# Substitutions in a minibinder against a Pseudomonas Hpt domain-containing protein

Target sequence: MKAPWVSGLERSAPDRPDAPGSFQLSAEDKRVLTHMFLETSHEDLQLLECALLGAQPGEVLHRVHRLHGAALTAGATPMLAELESFERVLREAAHIPTDSQERLIRLRQQLAQYQQR

Starting binder, 93 residues: MEIKEIEFKVKLKSRKKAKRLIRIMLYVLGVSEDEVDEEDYKNLNVRPIKITEGKRLIYGFSYKDGILRVVLIISEEFDWLKDQIERIIKKFR

Structure prediction before any mutation:
């Protein structure tokens, strides 16, 4: 199936912010984006914990997927590796992995570390 | 593979605000300055959309007559991007 012909930039995945040559933002705009990332990620981690306690695999995957996307836009590299691994395991298994609480603890630590940078 | 076309039409009186919002979205998308035609950006009409086989992320931004138009053509793996763009629009509008 062919899509209509269009011209433009193509990417397999978004590049991280602050890559060399990226568009520059004011310090204020970067601060607002960082605050937005931290606020939504803290909320998603709380909801992830609830989903783990409630044994809800679909909701667990949903929250991990959201966190993964947010970490990509924020360039939170240590969280990216953990989130990519977690999402892959959740998609391959039909159930919540037994090490999910350990992964949640690591993600909370990584977000706190990102916040202190 | 499912491909979705998502469009936002944002009423913005200020061209300055539209330019700021376009710049913020390009930053979040990780777009390099050399990937955007300089004249397109000056005219607030960044329209490079390309579709190839495999995983795809295509986007475009334009501002005309008080309307900022944001178009995303994304495969399933980029569903999270719609949510992020919505949040950015709401925050910086």
């Amino acid at each position: 199936m062919k899509a209509p012909w269009v011209s433009g930039l193509e990417r397999s995945a978004p590049d991280r912010p602050d890559a060399p040559g990226s568009f520059q933002l004011s310090a204020e705009d970067k601060r607002v984006l960082t605050h937005m990332f931290l606020e939504t990620s803290h909320e998603d981690l709380q909801l992830l914990e609830c989903a783990l306690l409630g044994a809800q695999p679909g909701e667990v995957l949903h929250r991990v997927h959201r966190l993964h996307g947010a970490a990509l836009t924020a360039g939170a590299t240590p969280m990216l590796a953990e989130l990519e691994s977690f999402e892959r395991v959740l998609r391959e298994a039909a159930h919540i992995p037994t090490d999910s609480q350990e992964r949640l603890i690591r993600l909370r630590q990584q977000l706190a570390q990102y916040q202190q940078r | 593979m499912e491909i979705k076309e998502i469009e936002f039409k944002v009423k913005l009186k200020s061209r300055k605000k539209a330019k700021r919002l376009i710049r913020i979205m390009l930053y979040v998308l990780g777009v390099s300055e050399d990937e955007v035609d300089e004249e397109d950006y000056k005219n607030l009409n960044v329209r490079p959309i390309k579709i190839t086989e495999g995983k795809r992320l295509i986007y475009g931004f334009s501002y005309k007559d008080g309307i900022l138009r944001v178009v995303l053509i994304i495969s399933e793996e980029f569903d999270w991007l719609k949510d992020q763009i919505e949040r950015i629009i709401k925050k910086f509008r």

The site combines a long target loop carrying Phe23 and Leu25 with target helices bearing Asp29, Leu33, Arg66 and Thr73. The binder meets it with its first and third helices and nearby loops. Every structure and binding outcome here is computed, not measured.

Each variant is compared with the template, the best design so far, and its substitutions are kept only if it replaces that template. Target residues are labelled as such; all others are the binder's.

## p.Arg47Ser/p.Ile49Ser

Loop residues Arg47 and Ile49 graze target Ser7, and Ile49 also target Leu9. Suppose both become serine: what happens to binding?

Little change is predicted. Neither serine holds a contact, and the binder shifts, bringing Ile58 against target Trp5. The original side chains probably contribute little.

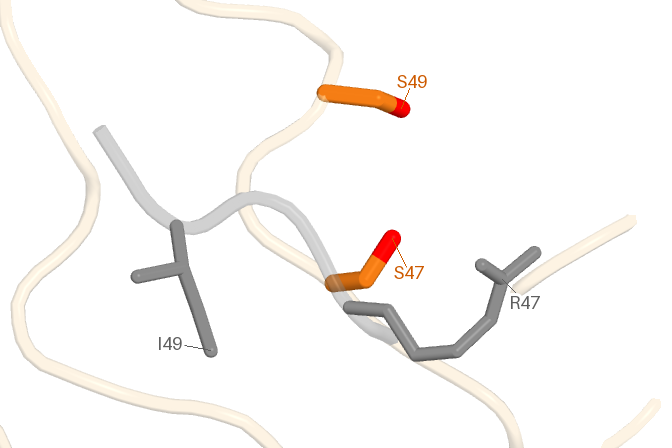
p.Arg47Ser/p.Ile49Ser, with the old binder laid onto the new pose, old side chains gray and new ones orange; no target residue (otherwise blue) is near enough to draw. These views use one predicted model apiece and draw its polar contacts as dashes; a bond that most other predictions lack is treated as absent in the text.

## p.Ile51Leu/p.Arg56Lys

Neither loop residue has a lasting target contact. Would these substitutions compromise the binder's hold?

Unlikely; the predicted hold stays about the same. Leu51 remains free and Lys56 only brushes target Arg11 and Ser12, consistent with conservative changes at the periphery.

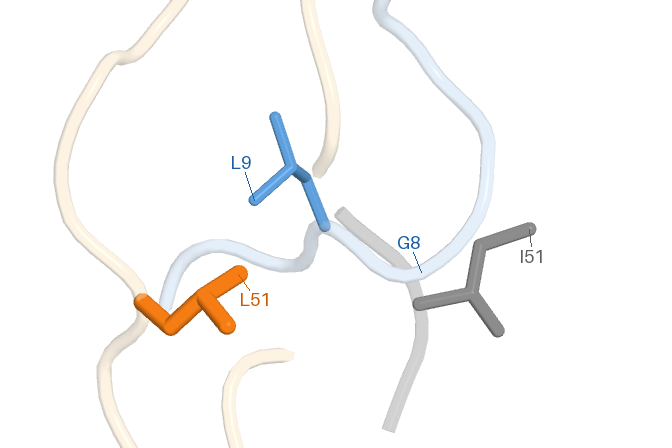
p.Ile51Leu near target Gly8 and Leu9, with the old binder laid onto the new pose.

## p.Leu26Tyr/p.Glu33Leu/p.Val36Leu/p.Lys50Thr

First-helix Leu26 and loop residues Glu33 and Val36 surround target Phe23. Glu33 also hydrogen-bonds to target Gly21, backbone to backbone, while loop residue Lys50 touches target Glu10. Do these substitutions make a better or a worse binder?

A worse one, by prediction. Contact with target Phe23 survives, but the pose moves and the other contacts disappear. Bulkier side chains may fit less comfortably around that ring.

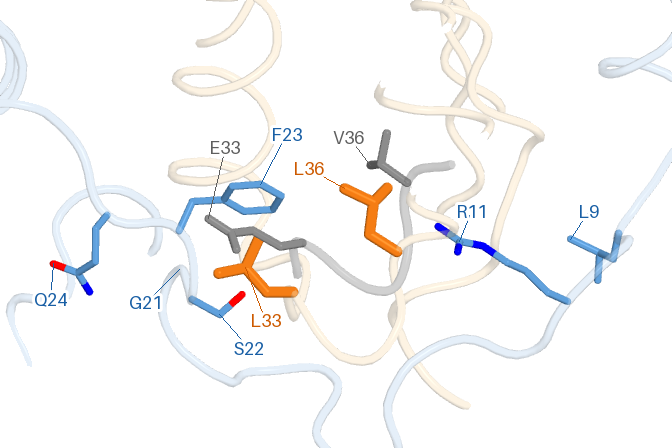
p.Glu33Leu/p.Val36Leu beside target Gly21, Ser22 and Phe23.

## p.Glu33Lys/p.Phe78Gln

Glu33 holds target Gly21 and Phe23, and loop residue Phe78 rests on target Ala13 and Pro14. Is it true that these substitutions leave binding unaffected?

Yes, predicted binding is essentially unchanged. In a shifted pose, Lys33 keeps the old contacts and adds target Ser22, while Gln78 disengages. Gain and loss may cancel.

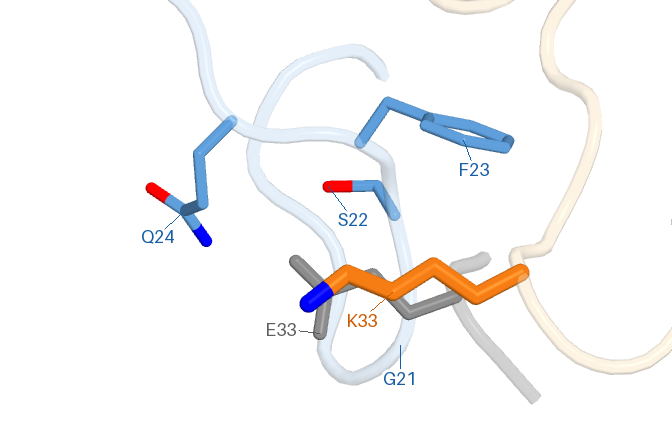
p.Glu33Lys beside target Gly21 through Gln24.

## p.Glu33Lys/p.Arg47Asn/p.Arg87His/p.Lys91Glu

Glu33 holds target Gly21 and Phe23, and Arg47 grazes target Ser7. In the third helix, Arg87 hydrogen-bonds to target Thr40 near target Arg66, and Lys91 touches target Val32. Suppose all four change: what follows?

Binding is expected to weaken. Lys33 adds target Ser22, Asn47 is free, His87 skims the surface, and Glu91 adds target Met36. The binder shifts and Asp83 loses its salt bridge to target Arg66, a plausible cause.

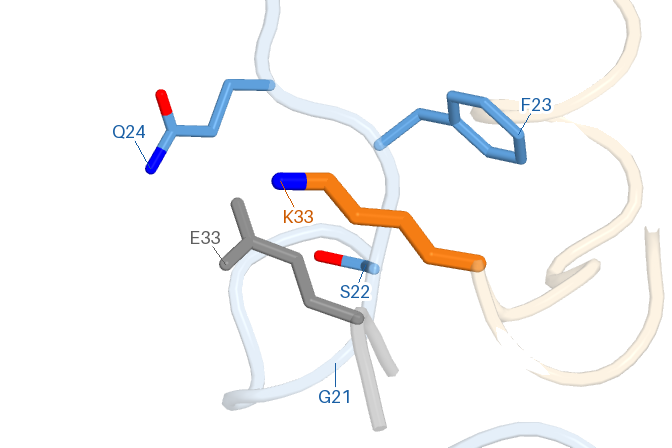
p.Glu33Lys with target Gly21, Ser22, Phe23 and Gln24.

## p.Ser32Pro/p.Glu33Lys/p.Glu53Met/p.Lys82Glu

Loop residue Ser32 skims target Pro20 through Phe23, Glu33 holds target Gly21 and Phe23, and Glu53 and Lys82 lack steady contacts. Would this set compromise the hold?

Unlikely; the predicted hold tightens, and this variant becomes the template. Pro32 touches only lightly, Lys33 adds target Ser22, and Met53 and Glu82 stay free. In the adjusted pose, Asp79 hydrogen-bonds to target His65. Proline may stiffen the loop usefully, but its effect is not isolated.

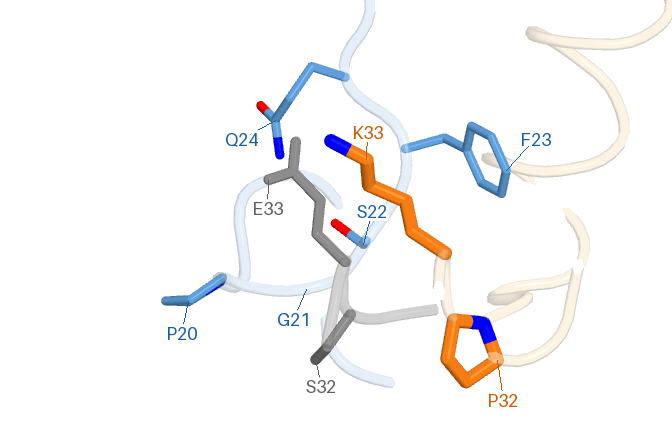
p.Ser32Pro/p.Glu33Lys beside target Pro20 through Gln24.

## p.Leu29Ile/p.Phe78Leu/p.Asp79Phe/p.Arg87Met

Leu29 and Phe78 graze target Arg11 and Trp5, respectively. Asp79 bonds to target His65, and Arg87 touches target Thr40 near target Arg66. Is this variant better or worse?

Neither; predicted binding stays comparable. Ile29 and Leu78 remain marginal, Phe79 loses the hydrogen bond, and Met87 lies against target Met36 and Thr40. Relief of charge repulsion may offset the lost bond.

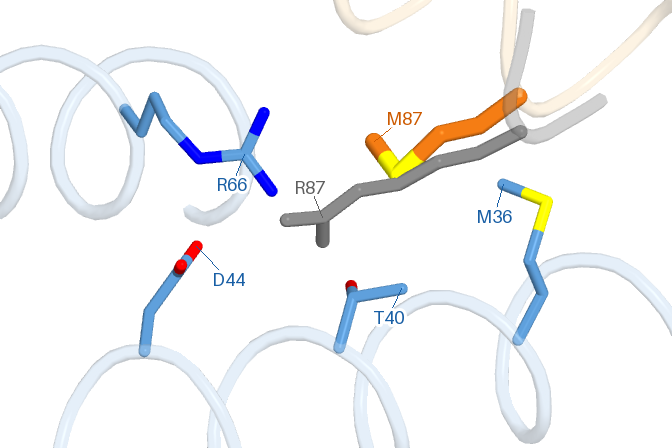
p.Arg87Met among target Met36, Thr40, Asp44 and Arg66.

## p.Gly30Leu/p.Arg87Asn

Loop residue Gly30 scarcely reaches target Arg11, while Arg87 sits on target Thr40, near the like charge of target Arg66. Is it true that this pair leaves binding unaffected?

No, predicted binding rises, and this variant becomes the template. Leu30 nestles against target Arg16 and Pro17, while Asn87 makes only glancing contact. As the binder resettles, Val31 meets target Phe23 and Pro32 meets target Ala13 and Pro14, though Trp80 leaves target Leu72. Added nonpolar packing and reduced repulsion may both help.

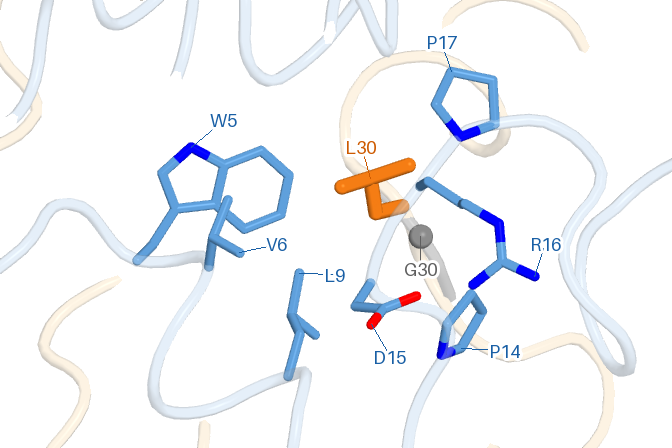
p.Gly30Leu beside target Pro14, Asp15, Arg16 and Pro17.

## p.Leu30Phe/p.Val31Ile/p.Glu77His/p.Gln84Arg

Leu30 contacts target Arg16 and Pro17, and Val31 target Phe23. Loop residue Glu77 grazes target His65, and third-helix Gln84 hydrogen-bonds to target Thr73. Suppose these change together: how does binding respond?

It is predicted to weaken. Phe30 additionally reaches target Pro14, Leu72 and Thr73, and His77 reaches target Trp5. However, Ile31 loosens from target Phe23, and Arg84 keeps its bond without the packing. Larger residues may spoil the fit despite reaching farther.

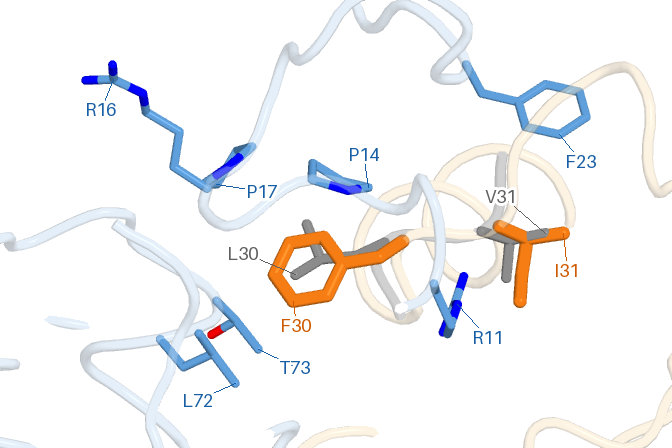
p.Leu30Phe/p.Val31Ile among target Pro14, Arg16, Pro17, Phe23 and Thr73.

## p.Leu29Val/p.Pro32Lys/p.Glu77Met/p.Phe78Leu

Pro32 rests on target Ala13 and Pro14, Glu77 grazes target His65, and Leu29 and Phe78 now lack steady contacts. Would these substitutions compromise the hold?

Yes, severely, in the prediction. The binder adopts a different pose, with Val29, Lys32 and Leu78 disengaged and Met77 only brushing the target. Losing proline's packing and rigidity is a possible cause.

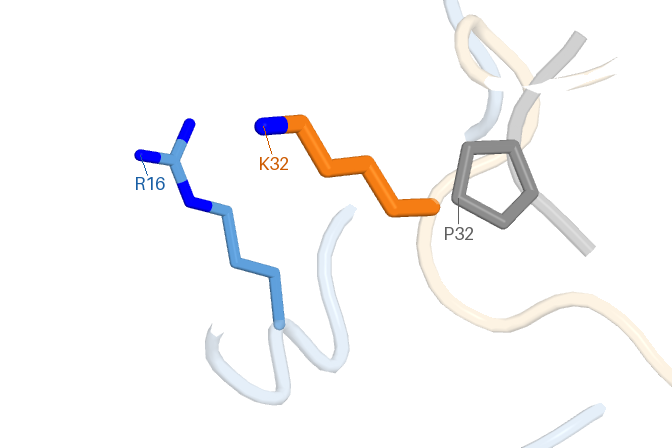
p.Pro32Lys near target Arg16, with the old binder laid onto the new pose.

## p.Arg20Glu/p.Arg23Gln/p.Leu29Val/p.Phe92Gly

In the first helix, Arg20 forms a salt bridge with target Asp29, Arg23 bonds to the backbone of target Gln24 and touches target Leu25, and Leu29 is free. Third-helix Phe92 covers target Asp29, Val32 and Leu33. Does a better or a worse binder result?

A far worse one is predicted. No reliable pose emerges, so new contacts cannot be read. Plausibly, Glu20 repels target Asp29 while glycine removes hydrophobic cover.

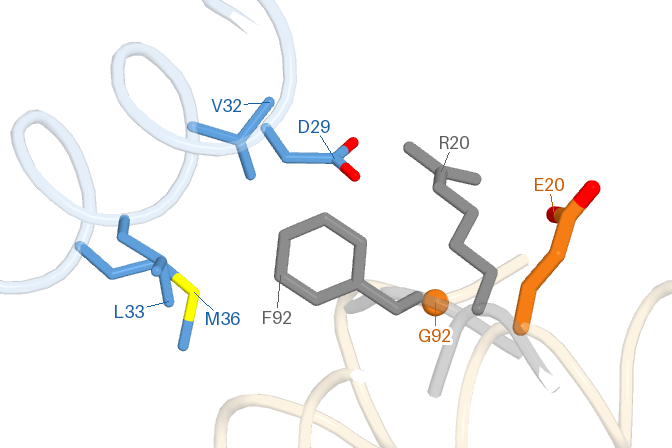
p.Arg20Glu/p.Phe92Gly laid onto the earlier pose, near target Asp29, Val32, Leu33 and Met36.

## p.Arg20Lys/p.Arg23Lys/p.Leu26Met/p.Ile88His

Arg20 pairs with target Asp29, Arg23 holds target Gln24 and Leu25, Leu26 touches target Phe23, and third-helix Ile88 touches target Leu33. Is it true that binding is unaffected by these substitutions?

No, predicted binding drops sharply, and the binder cannot be placed with confidence. The lysines preserve charge, so arginine's shape may matter, or polar histidine may suit target Leu33 poorly.

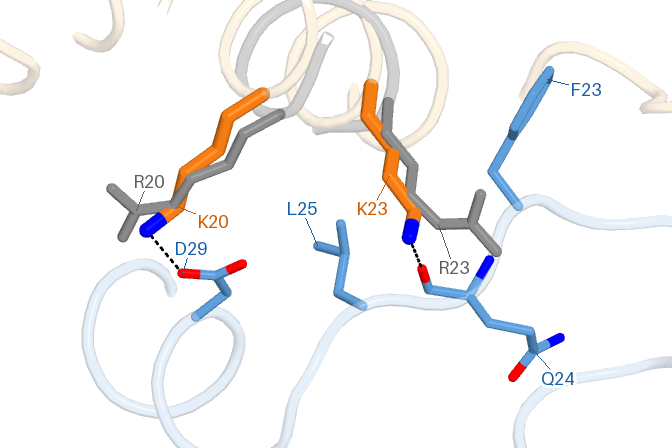
p.Arg20Lys/p.Arg23Lys with target Phe23, Gln24, Leu25 and Asp29.

## p.Leu29Ile/p.Pro32Glu/p.Glu77Leu/p.Lys91Arg

Leu29 is free, Pro32 meets target Ala13 and Pro14, Glu77 grazes target His65, and Lys91 lies along target Val32 and Met36. Suppose all are replaced: what happens?

Binding is expected to weaken greatly. In a different pose, Arg91 forms a salt bridge with target Glu39 and Leu77 a backbone hydrogen bond with target His65. These apparently cannot compensate for the disturbed loop, where Glu32 merely brushes target Leu72.

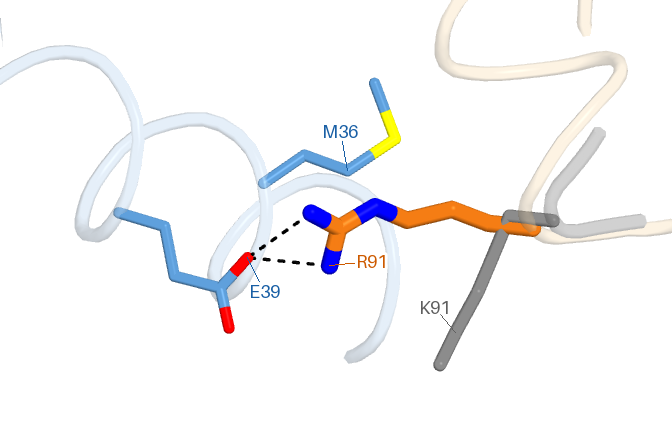
p.Lys91Arg near target Met36 and Glu39, with the old binder laid onto the new pose.

## p.Asn87Arg/p.Arg93Ala

Asn87 lightly touches target Met36 and Thr40, and terminal Arg93 has no steady partner. Would this pair compromise the hold?

Yes, the modelled hold weakens. Ala93 stays free, while Arg87 returns to target Thr40, where nearby target Arg66 may repel it. Tyr27 also trades target Pro17 and Asp18 for target Arg16, which Leu30 releases.

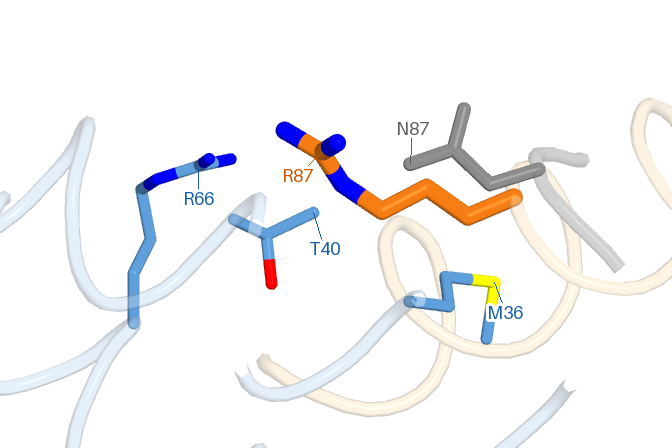
p.Asn87Arg among target Met36, Thr40 and Arg66.

## p.Arg23Lys/p.Leu57Glu/p.Glu76Met/p.Glu77Phe

Arg23 holds target Gln24 and Leu25, strand residue Leu57 is free, and Glu76 and Glu77 skim target His65. Would you judge this variant better or worse?

Worse, by prediction. Lys23 retains arginine's contacts and adds target Phe23, while the other new residues touch little or nothing. The cost may be indirect: as the pose slips, Tyr27, Val31 and Pro32 lose packing against target Asp18, Phe23 and Ala13, respectively.

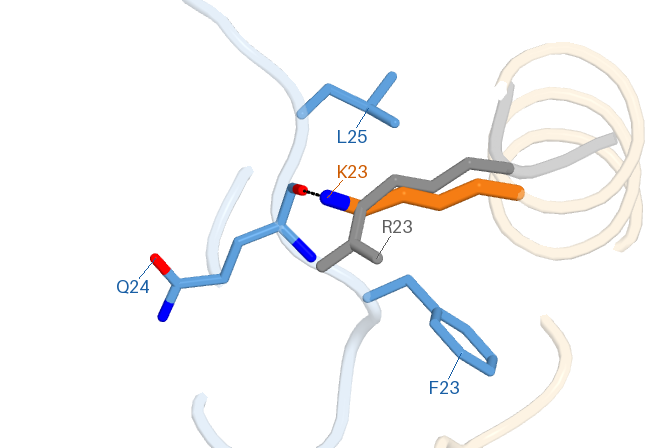
p.Arg23Lys beside target Phe23, Gln24 and Leu25.

## p.Ile24Leu/p.Val31Ala/p.Pro32Glu/p.Glu77Gln

First-helix Ile24 sits among target Leu25, Asp29 and Leu33. Val31 meets target Phe23, Pro32 meets target Ala13 and Pro14, and Glu77 grazes target His65. Is it true that this set leaves binding unaffected?

No, computed binding falls steeply. Leu24, Ala31 and Gln77 keep their partners, but Glu32 leaves proline's site and Tyr27 loses target Pro17 and Asp18. Proline loss again looks costly, although every variant removing it also changes Glu77.

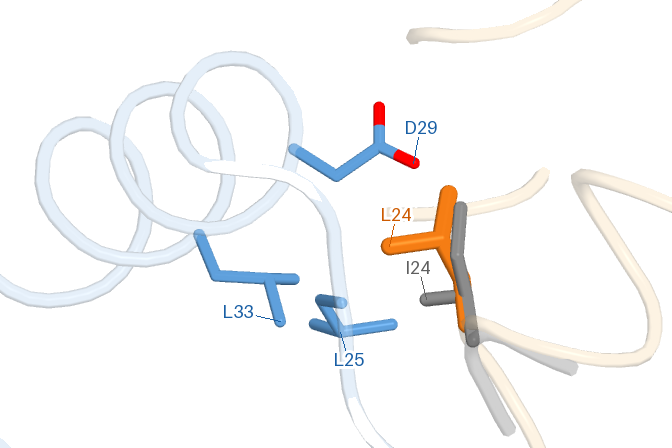
p.Ile24Leu among target Leu25, Asp29 and Leu33.

## p.Ile24Thr/p.Lys64Glu

Ile24 contacts target Leu25, Asp29 and Leu33, while strand residue Lys64 has no steady partner. Suppose both change: what happens to binding?

It is predicted to weaken. Thr24 loses target Asp29, Glu64 stays free, and Tyr27, Leu30 and Val31 shed packing on the target loop, although Lys91 gains a salt bridge with target Glu39. Threonine is probably too small and polar for this largely hydrophobic patch.

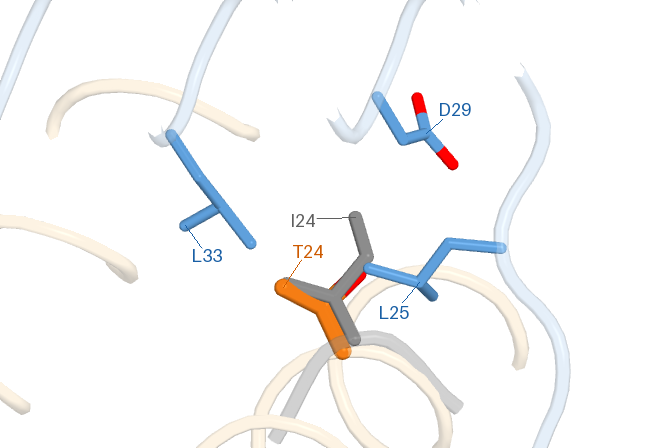
p.Ile24Thr among target Leu25, Asp29 and Leu33.

## What this target wants from a binder

The best design carries p.Gly30Leu/p.Ser32Pro/p.Glu33Lys/p.Glu53Met/p.Lys82Glu/p.Arg87Asn. It is predicted to bind far better than the starting binder, with a confidently modelled interface.

Final sequence: MEIKEIEFKVKLKSRKKAKRLIRIMLYVLLVPKDEVDEEDYKNLNVRPIKITMGKRLIYGFSYKDGILRVVLIISEEFDWLEDQIENIIKKFR

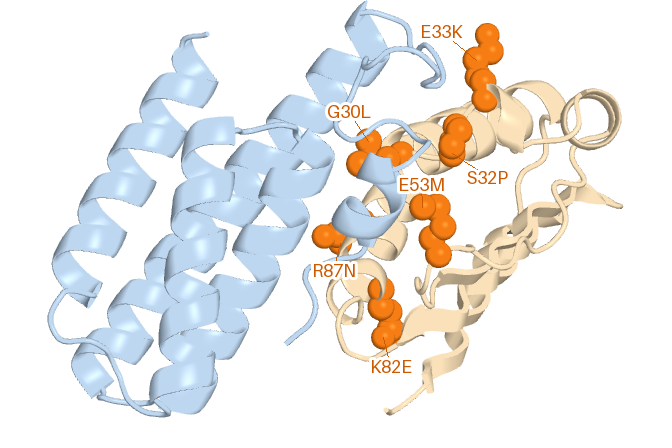
The final complex, with the target pale blue, the binder pale orange and side chains differing from the start as orange spheres.

The predictions favor a hydrophobic center, with Ile24, Tyr27, Val28, Ile88 and Phe92 around target Leu33, and Leu26, Val31 and Val36 around target Phe23. They also favor leucine at 30 and proline at 32 against the target loop, and aromatic Trp80 against target His65, Gly69 and Thr73.

Polar contacts frame this center. Arg20 and Asp83 complement the charges of target Asp29 and Arg66. Arg23, Tyr27, Asp79, Gln84 and the Lys33 backbone hydrogen-bond to target Gln24, Asp18, His65, Thr73 and Gly21, respectively. Position 87 appears best served by small, neutral asparagine.

The predictions disfavor charged residues at 32, arginine at 87, polar residues at 24 or 88, extra bulk around target Phe23, and replacing Arg20, Arg23, Glu77 or Phe92. Because the substitutions come in groups, each single-position preference remains an inference.